Blc is an outer membrane lipoprotein of the lipocalin family, here from Azohydromonas. Its binding site in these trials centred on a largely hydrophobic run of loops and a short helix, bordered by strands and polar loops.

Target sequence: MATAVPLAVAHFRVARQAPVATAPLLDLRRYAGRWFEIARLPLTTERECDSDVTATYTLLGRDRLRIVNSCYTRDGVLEEVRGVARPTGSDGAKLEVCFMPKALRWLPGSWAPYWVLHVDPDYGAAVVGTPDRKHLWLLSRSPFMDDSQLQRLLLHARAQGFDTTQLMRTPQGVHRS

Starting minibinder, 65 residues: VKFDDDNSVFSQEEKIKYVIVYLVINDAIKKASESGDEELKEILEDLLNKMTKQFSEKMLDRAIR

Predicted complex (target, then binder):
Amino acid sequence: MATAVPLAVAHFRVARQAPVATAPLLDLRRYAGRWFEIARLPLTTERECDSDVTATYTLLGRDRLRIVNSCYTRDGVLEEVRGVARPTGSDGAKLEVCFMPKALRWLPGSWAPYWVLHVDPDYGAAVVGTPDRKHLWLLSRSPFMDDSQLQRLLLHARAQGFDTTQLMRTPQGVHRS
Amino acid sequence: VKFDDDNSVFSQEEKIKYVIVYLVINDAIKKASESGDEELKEILEDLLNKMTKQFSEKMLDRAIR
């Protein structure tokens, strides 16, 4: 039993935050298509993408998505990266993503969690994060989202213990493509 | 040669480096286990876990932004 203050505190901190809850079910067919990144938490690396960040998902069979992520850099260069997403459970809302060549996908570091915390009933907007709460993205089918809708989506993230104070809006509609 | 990886998140050098380091640490874990050095094994396993997590996090940072 972790009844001593050090053990109780350590045990509580490990389990203090309930595990991140996700959408109860995710229909990959409906989730496919183009998503605009409306906002995100800051990244730990240099920011190559400046604007017009999108993710386009194409359903492969019934249980995988091909990923094409696109953005424009500060210098106006169009960048693309390609990957794959797959479910890790029966509900489909806890995905993992890989942006490594097929030959390297066997490595444990080739897959990162991609958890859909919420998707609107019409699949018009979504909240995506990671179980460690370090990454968060607000996605929409439209490049524009007013503040009230943004705040509505953020309630889902905050309910799951994400700190949204450093949220950054992603410029959209800067380049025509 | 695979052209479906031409927009890769990591350079060829970065990918090769990760594979080599991963394999070297795994081999060291195996040797520590075979010698019964549980303290070294635990240190190396923790190092591998941290490396793996950092690599996948960097992959995600580069791919999603």

Every structure and binding outcome described here was computed, and none was measured. Each trial was compared with the parent sequence, the best design up to that point.

The first trial, p.Thr52Ala in the binder's second helix, was predicted to strengthen binding. Both side chains rested on target Pro108, but with alanine, binder Tyr18 and Ser56 gained hydrogen bonds to the backbone of target Pro108 and Gly109. The smaller residue probably let the helices settle closer to this loop. Ala52 entered the parent sequence.

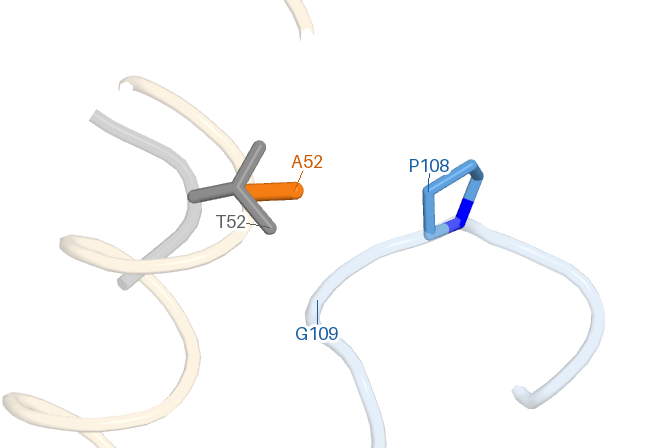
The p.Thr52Ala change near target Pro108 and Gly109, with the old side chain gray, the new one orange and target residues blue. These views use one predicted model apiece and draw its polar contacts as dashes; some don't hold up in repeat predictions, and the text doesn't count them.

With p.Tyr22Trp and p.Met59Tyr, one in each helix, the modelled interaction got much weaker. Tyr22 had lain against target Trp106, Leu107 and Pro108, and Met59 against the stretch from Cys98 to Ala112. The variant could not be placed reliably. Either larger ring may have crowded the interface.

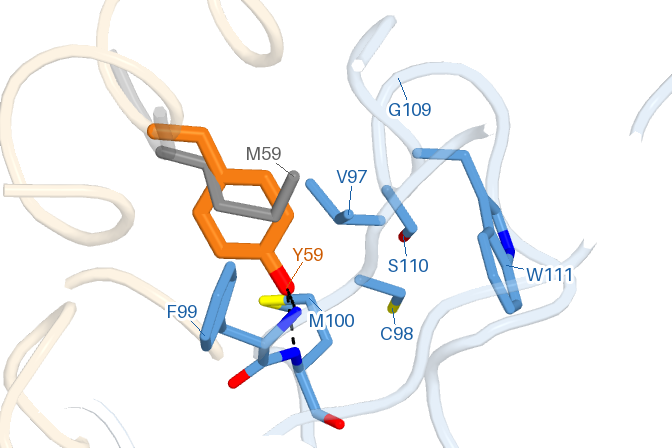
The p.Met59Tyr change near target Phe99, Met100 and Trp111.

In the binder's N-terminal loop, p.Asn7Tyr left predicted binding about the same. Asparagine had hydrogen-bonded to the backbone of target Phe99, whereas tyrosine lay against Arg82 and Gly83. One anchor seemed to replace another, and the parent sequence stayed.

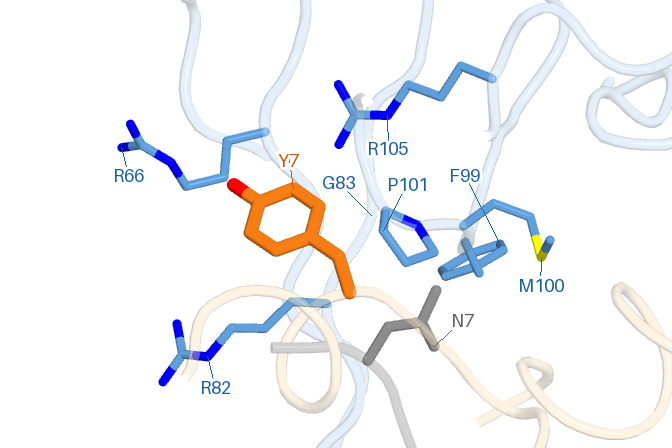
The p.Asn7Tyr change near target Arg82, Gly83 and Phe99.

Pairing p.Ser8Asp and p.Arg65Lys, in the loops at opposite ends of the binder, also made little predicted difference. Ser8 had only grazed the target, and aspartate found no lasting partner. Lys65 replaced a loosely engaged arginine, forming a salt bridge with target Glu79 and a backbone hydrogen bond with Cys49. These contacts brought no evident benefit, and neither change was kept.

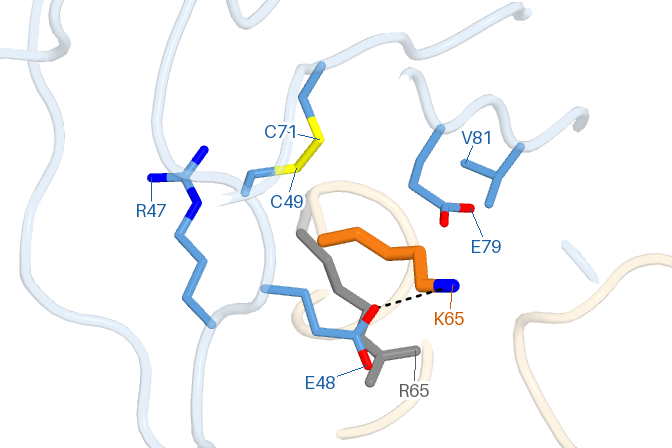
The p.Arg65Lys change near target Cys49, Glu79 and Val81.

Back in the second helix, p.Ala52Glu gave a predicted loss. Glutamate still touched target Pro108, but a longer, charged side chain was probably a poor match for that nonpolar ring. Alanine stayed.

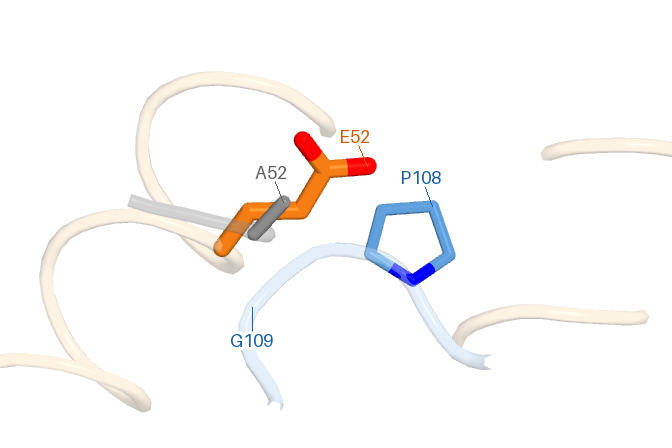
The p.Ala52Glu change near target Pro108 and Gly109.

Together, p.Asp4Gln in the N-terminal loop and p.Ser56Phe in the second helix were predicted to destabilize the complex severely. Asp4 had formed a salt bridge with target Arg82, while Ser56 had sat against Gly109 and Ala112. No dependable binding arrangement emerged. The lost charge, a ring forced into a tight space, or both could have been responsible.

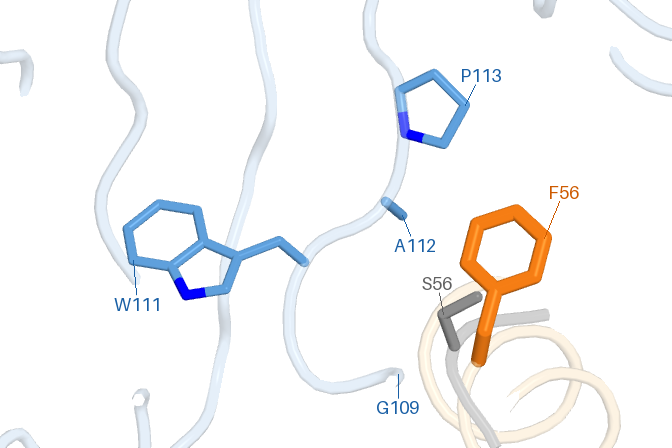
The p.Ser56Phe change near target Gly109 and Ala112.

After p.Met59Ile in the second helix, the modelled interaction was essentially unchanged. Isoleucine retained contact with target Phe99, Ser110 and Ala112 but not Cys98 or Trp111. A shorter aliphatic residue thus appeared adequate, though methionine remained in the parent sequence.

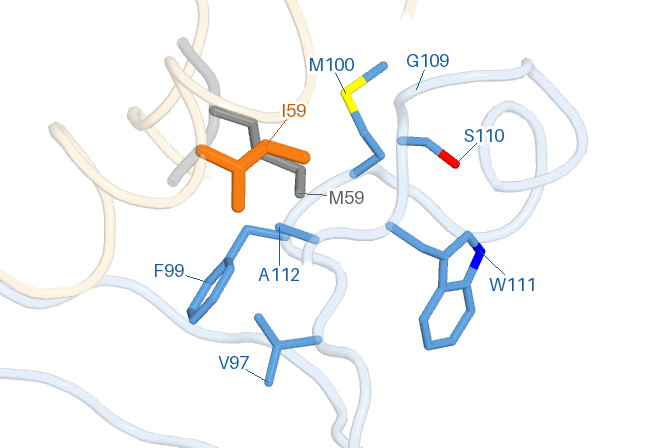
The p.Met59Ile change near target Phe99, Ser110 and Ala112.

The combination of p.Phe3Leu and p.Ala52Val was predicted to weaken binding. Neither residue at loop position 3 held onto the target. Val52 still met target Pro108, but the backbone hydrogen bond from binder Ser56 to target Gly109 disappeared, and binder Lys53 approached the similarly charged target Lys134. Valine branches like the original threonine and may likewise have held the helix away, although this trial did not isolate its effect.

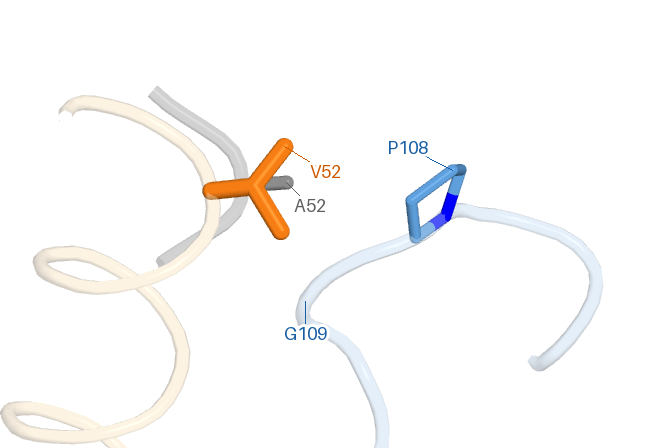
The p.Ala52Val change near target Pro108 and Gly109.

Neither a predicted gain nor a loss came from p.Phe3Arg with p.Asn7Ser, both in the N-terminal loop. Position 3 remained unengaged, and Ser7 touched target Val81 where asparagine had bonded to Phe99. This loop seemed able to accommodate quite different side chains. The parent sequence was retained.

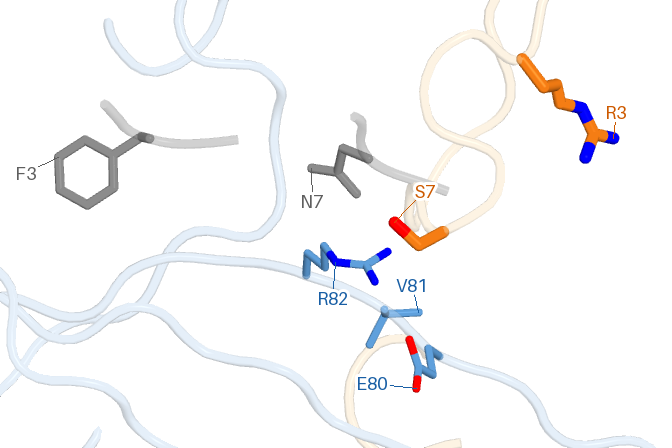
The p.Asn7Ser and p.Phe3Arg changes near target Glu80, Val81 and Arg82, with the old binder overlaid on the new pose.

The modelled interaction got stronger with p.Asp61Glu in the second helix and p.Ile64Phe just beyond it. Glutamate preserved aspartate's hydrogen bonds to target Thr44 and His135, while also bonding to the Thr44 backbone and resting against Leu43. Phenylalanine kept isoleucine's contact with target Trp137 and reached Asn69. Longer reach and a broad aromatic face plausibly filled this end of the site better, but their contributions could not be separated. Both changes joined the parent sequence.

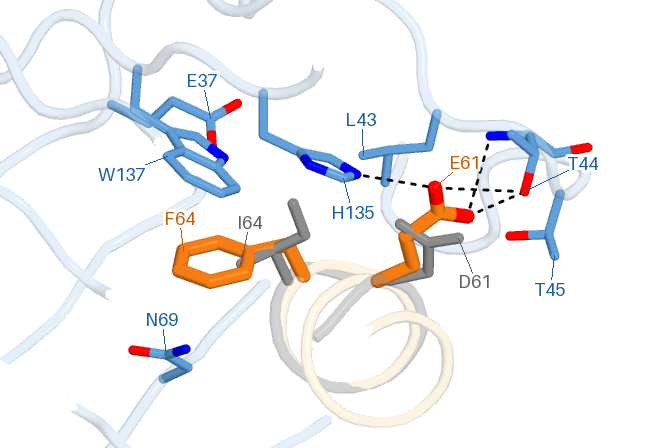
The p.Ile64Phe and p.Asp61Glu changes near target Thr44, Asn69, His135 and Trp137.

Combining p.Asn7Tyr with p.Gln12Asn in the first helix left predicted binding level. In this parent sequence Asn7 only brushed the target, and tyrosine again settled on target Arg82. Position 12 made no sustained contact with either amide. The pair was set aside.

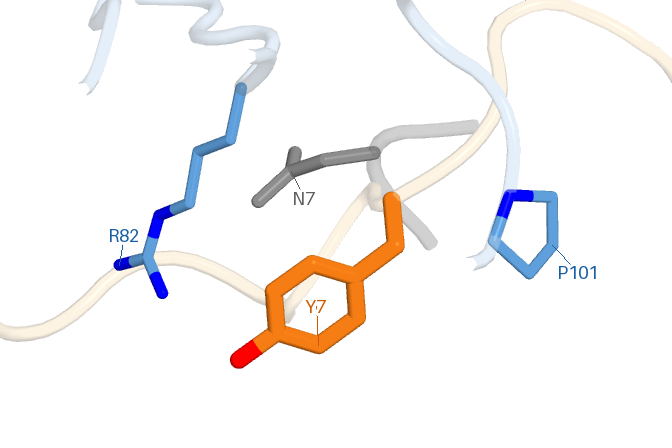
The p.Asn7Tyr change near target Arg82 and Pro101, with the old binder overlaid on the new pose.

A large predicted loss followed p.Tyr18Pro in the first helix. Tyrosine had covered target Leu107 and hydrogen-bonded to the Pro108 backbone; proline did neither. The binder shifted, drawing its Val9 off target Val81 and Phe99, and its Phe10 off Met100. Proline lacks a backbone NH, so it may have distorted the helix as well as removing an anchor.

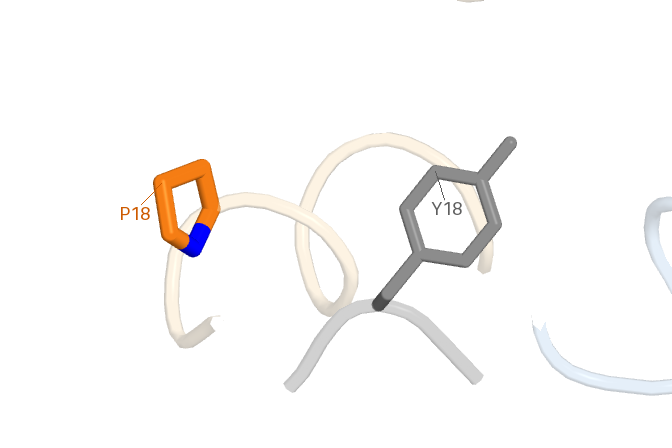
The p.Tyr18Pro change, with the old binder overlaid on the new pose and no target residue near enough to draw.

The trial of p.Phe3Leu with p.Leu60Gln was predicted to weaken binding sharply. Loop residue Phe3 now lay on target Pro101 and Leu104 in the parent sequence, and leucine lost that hold. In the second helix, Gln60 kept leucine's contacts with target Ala112 and Trp137 and added a hydrogen bond to the Pro113 backbone. Burying a polar amide may have cost more than the bond returned, though the change at position 3 could also have contributed.

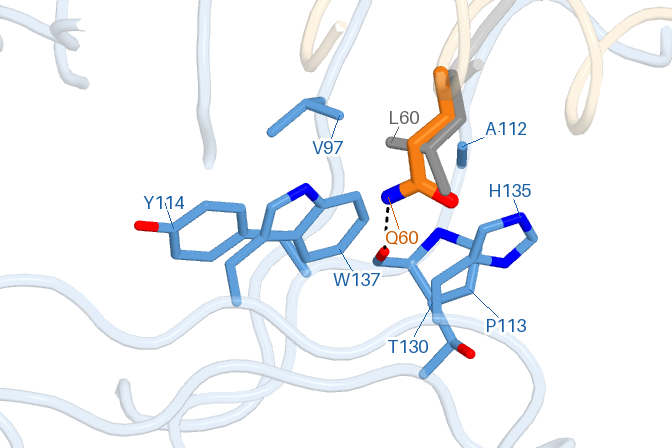
The p.Leu60Gln change near target Ala112, Pro113 and Trp137.

With p.Ser56Asn and p.Ala63Asn, both in the second helix, the modelled interaction became far weaker. Ser56 had fitted against target Gly109 and Ala112, while Ala63 had touched Phe99 and bonded through its backbone to Asn69. No credible complex was obtained. Both small residues probably occupied tight spaces, and either asparagine might have been too bulky.

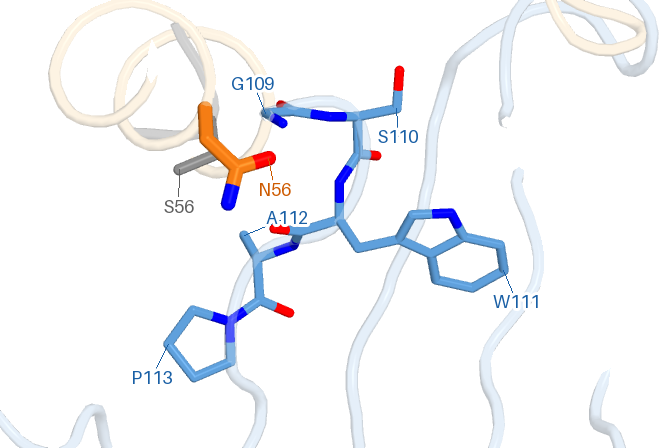
The p.Ser56Asn change near target Gly109 and Ala112, with the variant overlaid on the earlier design's pose.

Introducing p.Asn7Tyr with p.Lys15Leu in the first helix was predicted to stabilize the complex. Tyr7 again met target Arg82. Leu15 touched the same target residues as lysine, Met100, Pro101 and Leu104, without bringing a charge to that greasy patch. Binder Val9 also gained a backbone hydrogen bond with target Phe99. Since Tyr7 had brought no gain in earlier trials, leucine was the likelier cause, although it was never tested alone. Both changes were kept.

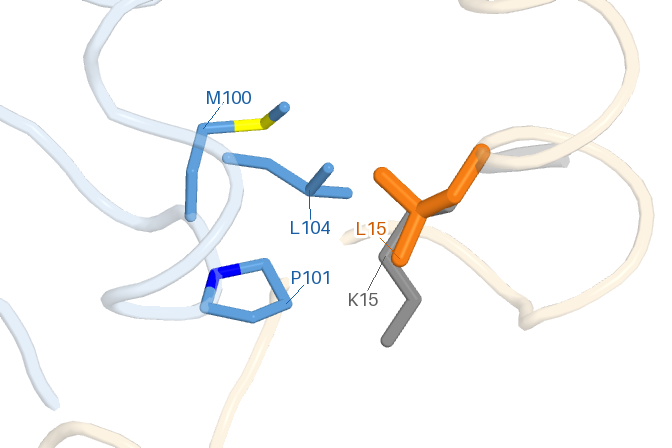
The p.Lys15Leu change near target Met100, Pro101 and Leu104.

This was the best design overall, a large predicted gain over the start with a confidently modelled interface. It carried p.Asn7Tyr, p.Lys15Leu, p.Thr52Ala, p.Asp61Glu and p.Ile64Phe.

Final sequence: VKFDDDYSVFSQEELIKYVIVYLVINDAIKKASESGDEELKEILEDLLNKMAKQFSEKMLERAFR

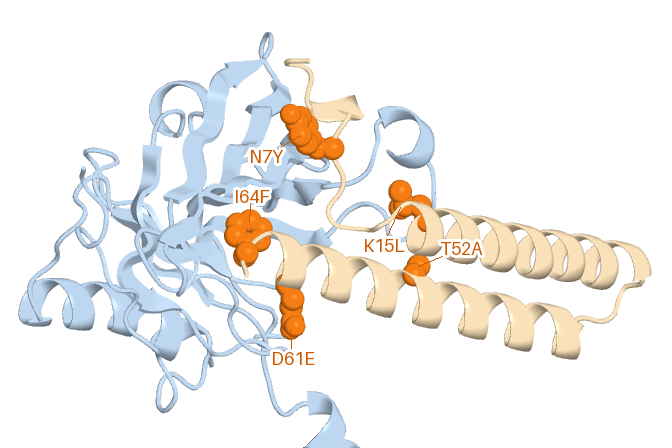
The final complex, with the target pale blue, the binder pale orange and side chains that differ from the start as orange spheres.

The predictions favored a binder that covered the target's Phe99 to Ala112 stretch with nonpolar surface: leucine at binder position 15, the tyrosines at 18 and 22, and methionine or isoleucine at 59. Small residues appeared to let the second helix lie close, most clearly Ala52 and, less certainly, Ser56 and Ala63. Near target Trp137, the favored design placed Leu60 and aromatic Phe64, with Glu61 hydrogen-bonding to target Thr44 and His135. Binder positions 7, 8, 12 and 65 tolerated the changes tried. The predictions argued against proline at 18 and larger side chains at 52 and, on the evidence of paired changes only, against added bulk at 22, 56, 59 or 63 and a polar residue at 60.